# Fitting a minibinder to the helices of EspC

The binder covers a long, mostly helical surface of EspC, an excreted virulence factor from Micrococcus terreus. Leucine, valine, alanine and phenylalanine line this surface, with charged side chains among them. The 94-residue minibinder meets it mainly through helices 2 and 3. All structures and binding outcomes here are computed predictions, not laboratory measurements.

Target sequence: MPTINYQAVFTFLDRVDPVVLDMPEDKVAVEDAVADLKLAFGTTACAGRTESAGADNLGPALMDVIVQCENLAAGTREAATHWQAGDREMAVRAESQAVE

Starting binder: EELSLSELAREALKKRGKGEPPPFSAAEEIDEADIIIRFYEVNQRRIEKLEELRSVFEEIKEEAEERGELTEEALEKLEEILEIIDKIIERLES

Backbone model:
């Protein structure tokens, strides 16, 4: 059996959870600021550039970050739980699901 | 508390060449460290994406300045956007 510092792993995951929960609020806040910036540019070309950056760059990047954090944290927690219980096969399955 | 996530991941990477766990005693620490390394690698990629995003809005600021379209209101909102992006980056580095 591998020697795993479960307390350190769970403590790290407990620190990550609030970061992940706060990210949707940050995403909304920056999306709102982009919308306000577009309005501030009015009918200029910069308004269109701003809208494109929000739709093409900001949204996908933040969603990708949020999903990856959620998947990794959940899978890691499940795997650590199974390792702690000595269920090595279930821990391997949970780790595989974390990367999907 | 003396070692950060990135320091732990760096030490684990020195012990591994690839993603497969080795069969002897280094594997025991590396299984824990593989999880931490994945967080470190994903965080670095996410930070790079956020820095690219930040750069896009810096370009918009420069374009607006060149065209004389950068009003005080637009500048305030651009700075707000950059501050929020920097805040997210700081959270990922913690």
């Amino acid at each position: 059996m591998p020697t795993i510092n479960y307390q350190a792993v769970f403590t790290f995951l407990d620190r990550v959870d609030p970061v992940v929960l706060d990210m949707p609020e940050d995403k909304v806040a920056v999306e709102d600021a982009v919308a306000d910036l577009k309005l501030a540019f009015g009918t200029t070309a910069c308004a269109g550039r701003t809208e494109s950056a929000g739709a093409d760059n900001l949204g996908p990047a933040l969603m990708d970050v949020i999903v990856q954090c959620e998947n990794l944290a959940a899978g890691t927690r499940e795997a650590a739980t199974h390792w702690q219980a000595g269920d090595r096969e279930m821990a391997v399955r949970a780790e595989s699901q974390a990367v999907e | 508390e003396e070692l950060s996530l990135s320091e732990l991941a760096r030490e684990a990477l020195k012990k591994r060449g690839k993603g497969e766990p080795p069969p002897f005693s280094a594997a025991e620490e590396i299984d824990e460290a593989d999880i931490i390394i994945r967080f470190y690698e994903v965080n670095q990629r996410r930070i790079e994406k956020l820095e690219e995003l930040r750069s896009v809005f810096e370009e918009i600021k420069e374009e607006a300045e060149e065209r004389g379209e950068l009003t005080e209101e637009a500048l305030e909102k651009l700075e707000e956007i950059l501050e929020i992006i920097d805040k997210i980056i700081e959270r990922l580095e913690s």

Each mutant is made from, and compared with, the working design, meaning the best binder so far. Residues belong to the binder unless assigned to the target.

## Along helix 2

Mutant 1. F39 rests against target F12, L13, V16, L72 and T76, and R46 against target V65 and C69. What do F39I and R46Y do together?

Prediction: Predicted affinity is higher, and this becomes the working design. I39 keeps only target F12, V16 and L72, while Y46 meets target M23, L62, V65 and I66. A ring may suit that nonpolar patch better than a charged arginine, though neither substitution is tested alone.

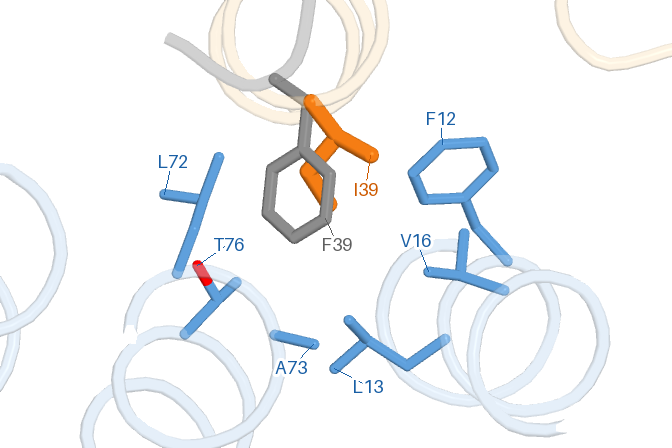
F39I near target F12, V16 and L72, with the old side chain gray, the new one orange and target residues blue. Dashes in these pictures mark polar contacts in a single prediction; only those that persist from model to model count as bonds in the text.

Mutant 2. Loop residue A26 has no lasting contact, while F57 lies against target V34, L37 and A53. How do A26T and F57L fare?

Prediction: Predicted affinity is about the same, so the working design stays. T26 remains free and L57 only grazes target L37. New contacts elsewhere, including a hydrogen bond from Y46 to the backbone of target M23, may offset the lost packing.

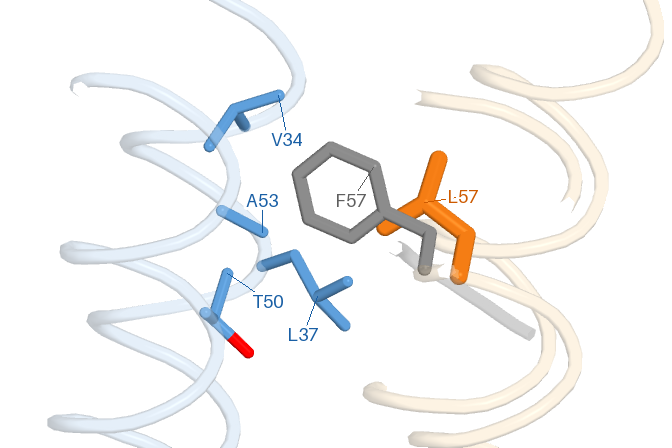
F57L beside target V34, L37, T50 and A53.

Mutant 3. I36 touches target F12, and R45 hydrogen-bonds to target Q68. What follows from I36L and R45Y?

Prediction: The pair has lower predicted affinity and is dropped. L36 leaves target F12, Y45 merely brushes target D64 and Q68, and the binder shifts, losing the backbone hydrogen bond from L3 to target R15. Either substitution could be responsible.

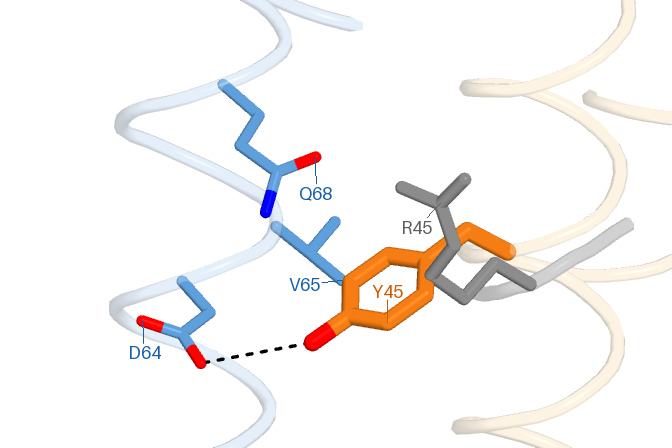
R45Y beside target D64, V65 and Q68.

Mutant 4. E32 touches target A8, and I39 touches target F12, V16 and L72. What happens with E32Y and I39F?

Prediction: Both are carried forward, as predicted affinity is higher. Y32 covers target A8, V9 and F12, and F39 adds target L13 and A73 to isoleucine's contacts. Fuller coverage of this hydrophobic patch probably helps, but this mutant cannot say which ring matters.

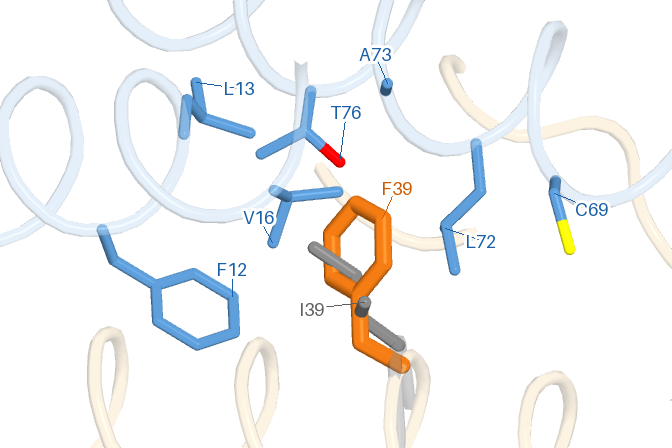
I39F among target F12, L13, V16, L72 and A73.

## Helix 3 and the periphery

Mutant 5. E29, in helix 2, has no regular partner, while I88, in helix 3, leans on target D26. What is the effect of E29N and I88K?

Prediction: Predicted affinity is lower, and neither is kept. N29 stays free, while K88 forms a salt bridge with target D26 and a hydrogen bond to the backbone of target V19. These may not repay the cost of stripping water from lysine. L50 also loses target L62.

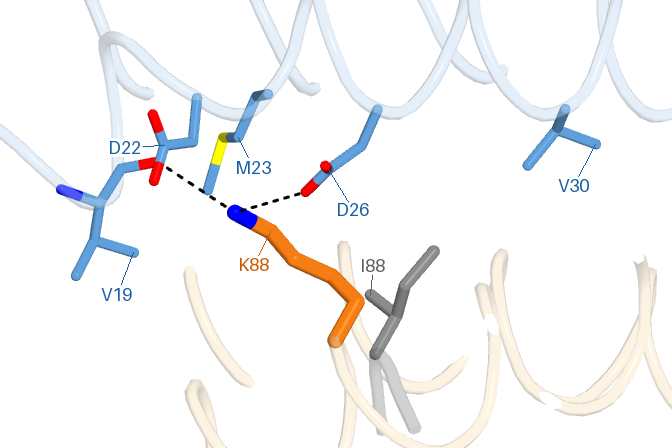
I88K near target V19, D22, M23 and D26.

Mutant 6. Neither L13, in binder helix 1, nor loop residue F24 holds a contact with the target. What do L13I and F24L do?

Prediction: Predicted affinity is essentially unchanged, and the working design stands. Neither new side chain engages the target, which likely explains the tolerance.

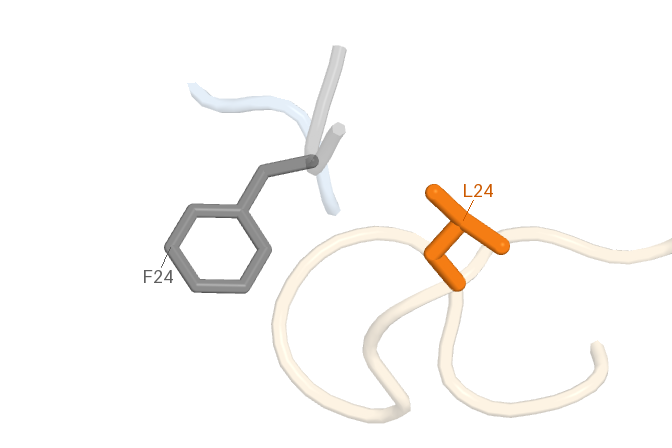
F24L, with the old binder overlaid on the new pose and no target residue near enough to draw.

Mutant 7. With F24 free and I88 against target D26, how do F24I and I88Q compare?

Prediction: They give lower predicted affinity and are discarded. I24 skims target M1, and Q88 still lies against target D26. The contacts offer no clear cause, although a preference for nonpolar character at position 88 would also fit mutant 5.

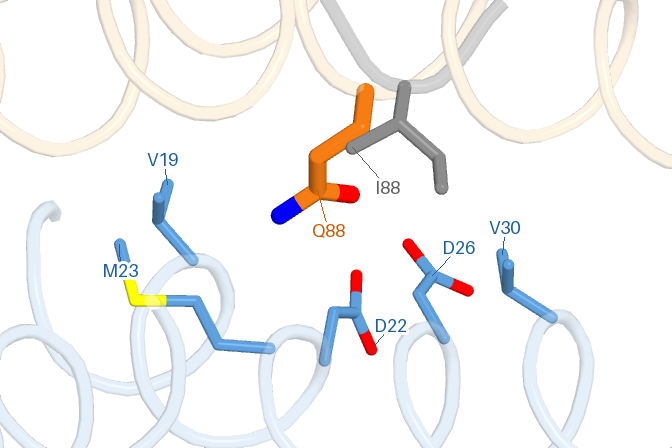
I88Q near target D22, M23, D26 and V30.

Mutant 8. R67, in helix 2, grazes target A45 and C46, and I85, in helix 3, grazes target V30. What comes of R67K and I85L?

Prediction: Predicted affinity holds level, and neither is adopted. K67 brushes target A45, and L85 settles against target V30. Both substitutions preserve the chemistry of marginal contacts, so probably little is at stake.

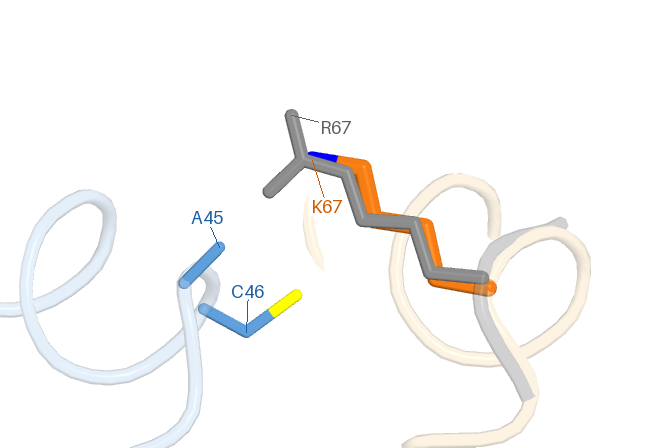
R67K beside target A45 and C46.

## Helix 2 and the loop before it

Mutant 9. V42 sits against target Q68 and C69, while N43 has no consistent contact. What do V42A and N43R bring?

Prediction: Predicted affinity is much higher, and both enter the working design. A42 only lightly touches target V65, C69 and L72, and R43 finds no stable partner, so the contacts do not explain the gain. Alanine might ease crowding, and both new residues favor helices more than those they replace, but their contributions cannot be separated.

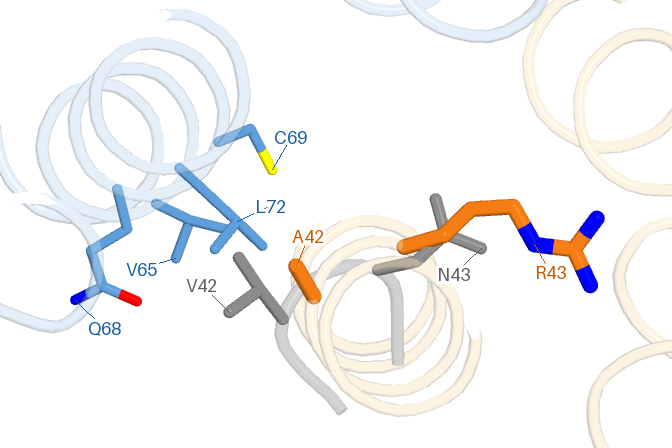
V42A and N43R near target V65, Q68, C69 and L72.

Mutant 10. In the loop, F24 now grazes target P2 and S25 is free. What is expected of F24L and S25G?

Prediction: With predicted affinity about the same, the working design is retained. Neither new residue holds on to the target, suggesting that these positions contribute little.

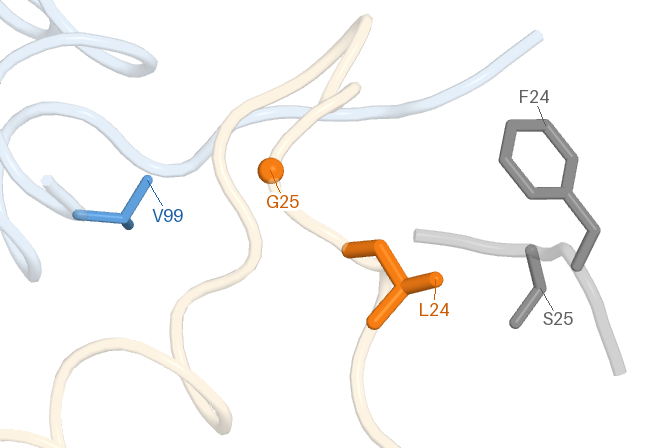
F24L and S25G near target V99, with the old binder overlaid on the new pose.

Mutant 11. Y32 now lies on target V9 and F12, while F24 brushes target P2. What if F24L is paired with Y32E?

Prediction: Predicted affinity stays roughly level, and the pair is not kept. L24 is free, and E32 retains target V9 but loses target F12. The tyrosine appears dispensable here, pointing to I39F as the likelier source of the gain in mutant 4.

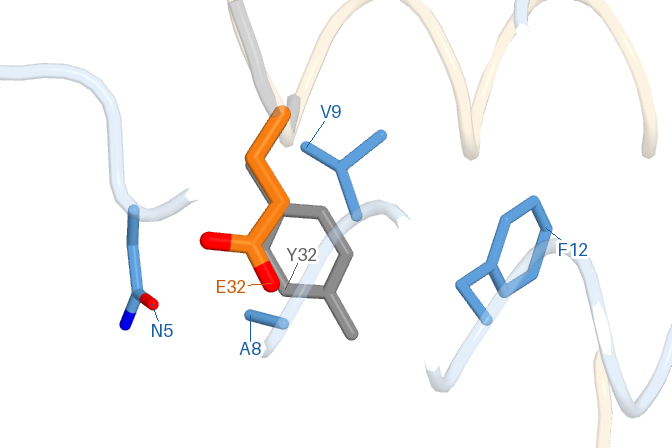
Y32E beside target N5, A8, V9 and F12.

Mutant 12. F39 nestles among target F12, L13, V16, L72, A73 and T76, while F24 skims target P2. How does F24L do with F39I?

Prediction: Predicted affinity is lower, so both are rejected. L24 is free, I39 gives up target L13, A73 and T76, and L50 loses target L62. Since F24L is tolerated in other pairs, isoleucine probably underfills the site. Mutant 1 may have improved despite F39I.

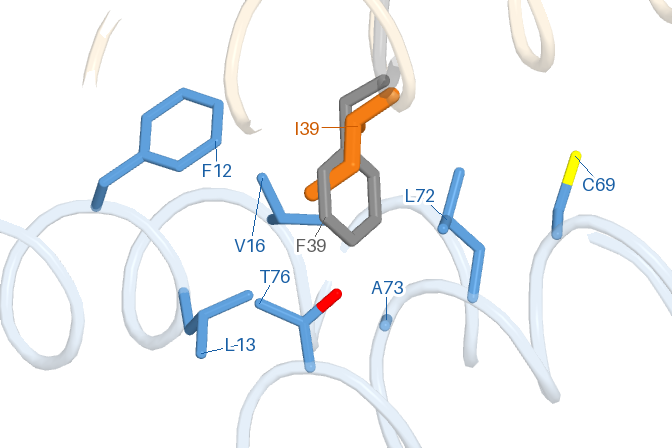
F39I among target F12, L13, V16, A73 and T76.

Mutant 13. S25 has no firm contact, and F39 occupies that same site. What results from S25G with F39I?

Prediction: This pair also has lower predicted affinity and is set aside. I39 sheds the same contacts, while G25 grazes target V92 and E95, and F24 reaches target E95 and V99. The added loop contacts apparently cannot replace the ring.

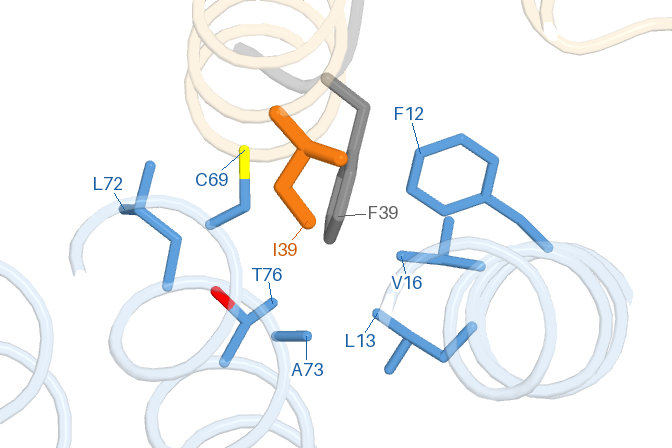
F39I with target L13, V16, L72 and A73.

Mutant 14. F39 spans the site around target F12 and L72, and I81, in helix 3, meets target A33, V34 and L37. What about F39I with I81V?

Prediction: Predicted affinity is much lower, and the working design stays. I39 again loses target L13, A73 and T76, while V81 keeps isoleucine's partners. The steeper fall than in mutants 12 and 13 suggests that the shorter valine fits those partners less snugly.

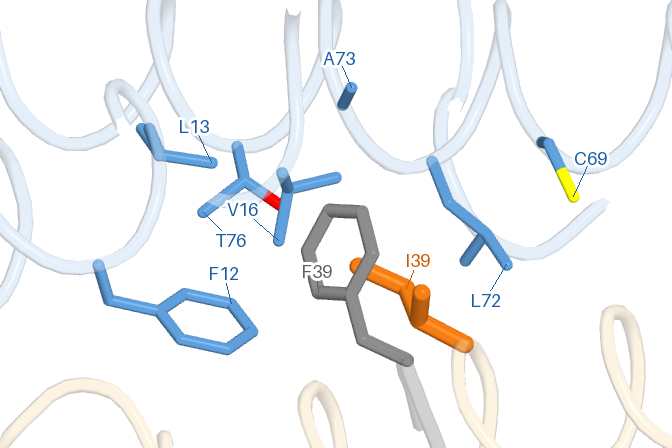
F39I near target F12, L13, L72 and T76.

## Toward the ends of the helices

Mutant 15. Y32 touches target V9 and F12, while I60, farther along helix 2, touches target F41 and R49. How do Y32F and I60Y perform?

Prediction: Much lower predicted affinity rules the pair out. F32 contacts target V9 and T76, Y60 trades target F41 for T50, and E69 loses its hydrogen bond to the backbone of target C46. Because position 32 tolerates glutamate, the bulk of Y60 is the likelier cause.

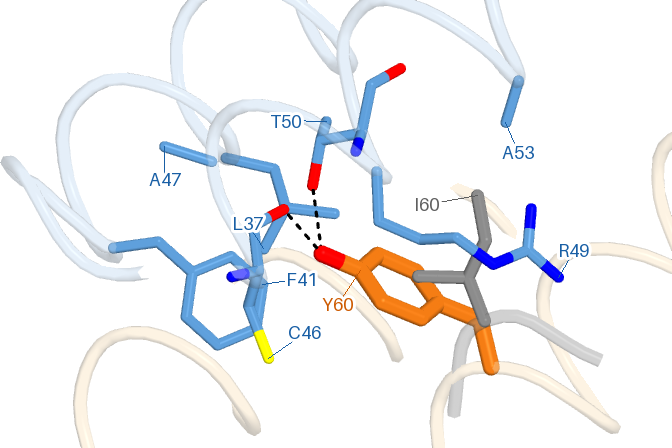
I60Y among target F41, C46, R49 and T50.

Mutant 16. Loop residue E69 touches target T44 and hydrogen-bonds to the backbone of target C46, while E73, in helix 3, touches target A40. What do E69R and E73M do?

Prediction: Predicted affinity is far lower, and neither is retained. R69 and M73 still touch target T44 and A40 respectively, but the hydrogen bond disappears. Arginine's side chain cannot accept a bond from a backbone NH, and nearby target R49 may repel it. E73M could also contribute.

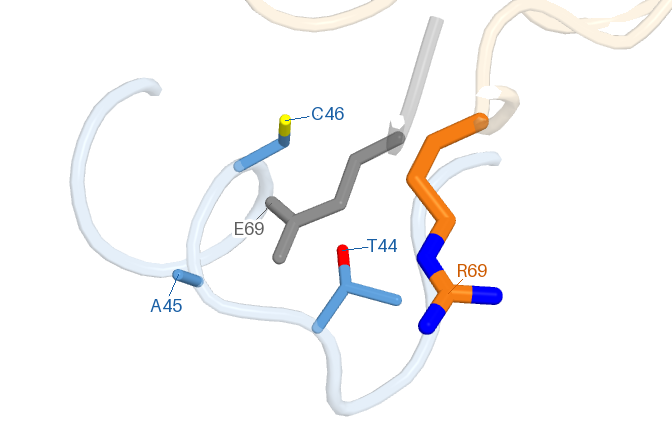
E69R beside target T44, A45 and C46.

Mutant 17. E28, in helix 2, has no lasting contact, and I88 rests on target D26. Where do E28F and I88H lead?

Prediction: They lead to much lower predicted affinity and are not kept. F28 finds no partner, while H88 adds a hydrogen bond to target D26, so the contacts leave the drop unexplained. A polar residue at 88 may again be costly, as may an exposed ring at 28.

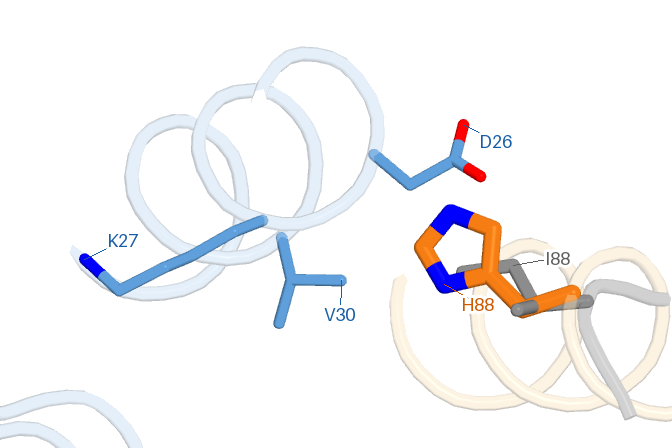
I88H beside target D26, K27 and V30.

## The whole interface

The best design overall is mutant 9, with predicted affinity much higher than the start and a confidently modelled interface. It carries E32Y, V42A, N43R and R46Y, with the original F39 restored.

Final binder: EELSLSELAREALKKRGKGEPPPFSAAEEIDYADIIIRFYEARQRYIEKLEELRSVFEEIKEEAEERGELTEEALEKLEEILEIIDKIIERLES

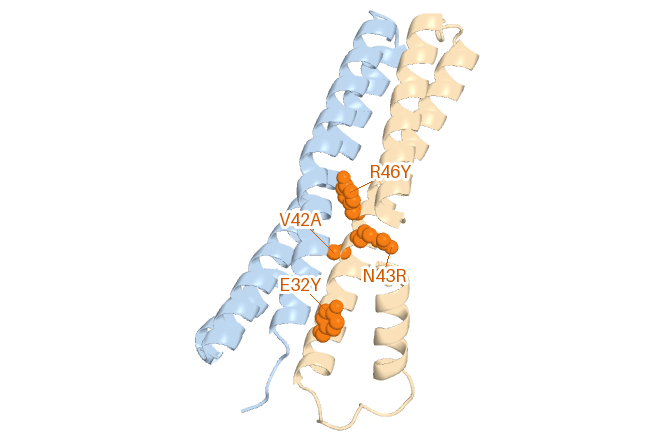
The final complex, with the target pale blue, the binder pale orange and side chains that differ from the start as orange spheres.

The predictions favor nonpolar side chains sized to their sites: phenylalanine at 39 amid target F12, L13 and L72, isoleucine at 60 against target F41, and isoleucine at 81 against target V34 and L37. They also favor tyrosine at 46 near target M23 and L62, and alanine at 42 together with arginine at 43. All these preferences are inferred from paired substitutions.

Around that core, the favored design keeps I36 on target F12, R45 bonded to target Q68, and E69 bonded to the backbone of target C46. It also retains untested salt bridges from E59 and E63 to target R49, and from R91 to target D22 and D26. Positions 24, 25, 32 and 57 appear to allow some change. The predictions argue against shrinking 39 or 81, enlarging 60, reversing the charge at 69, or making 88 polar, even when that adds a hydrogen bond or salt bridge.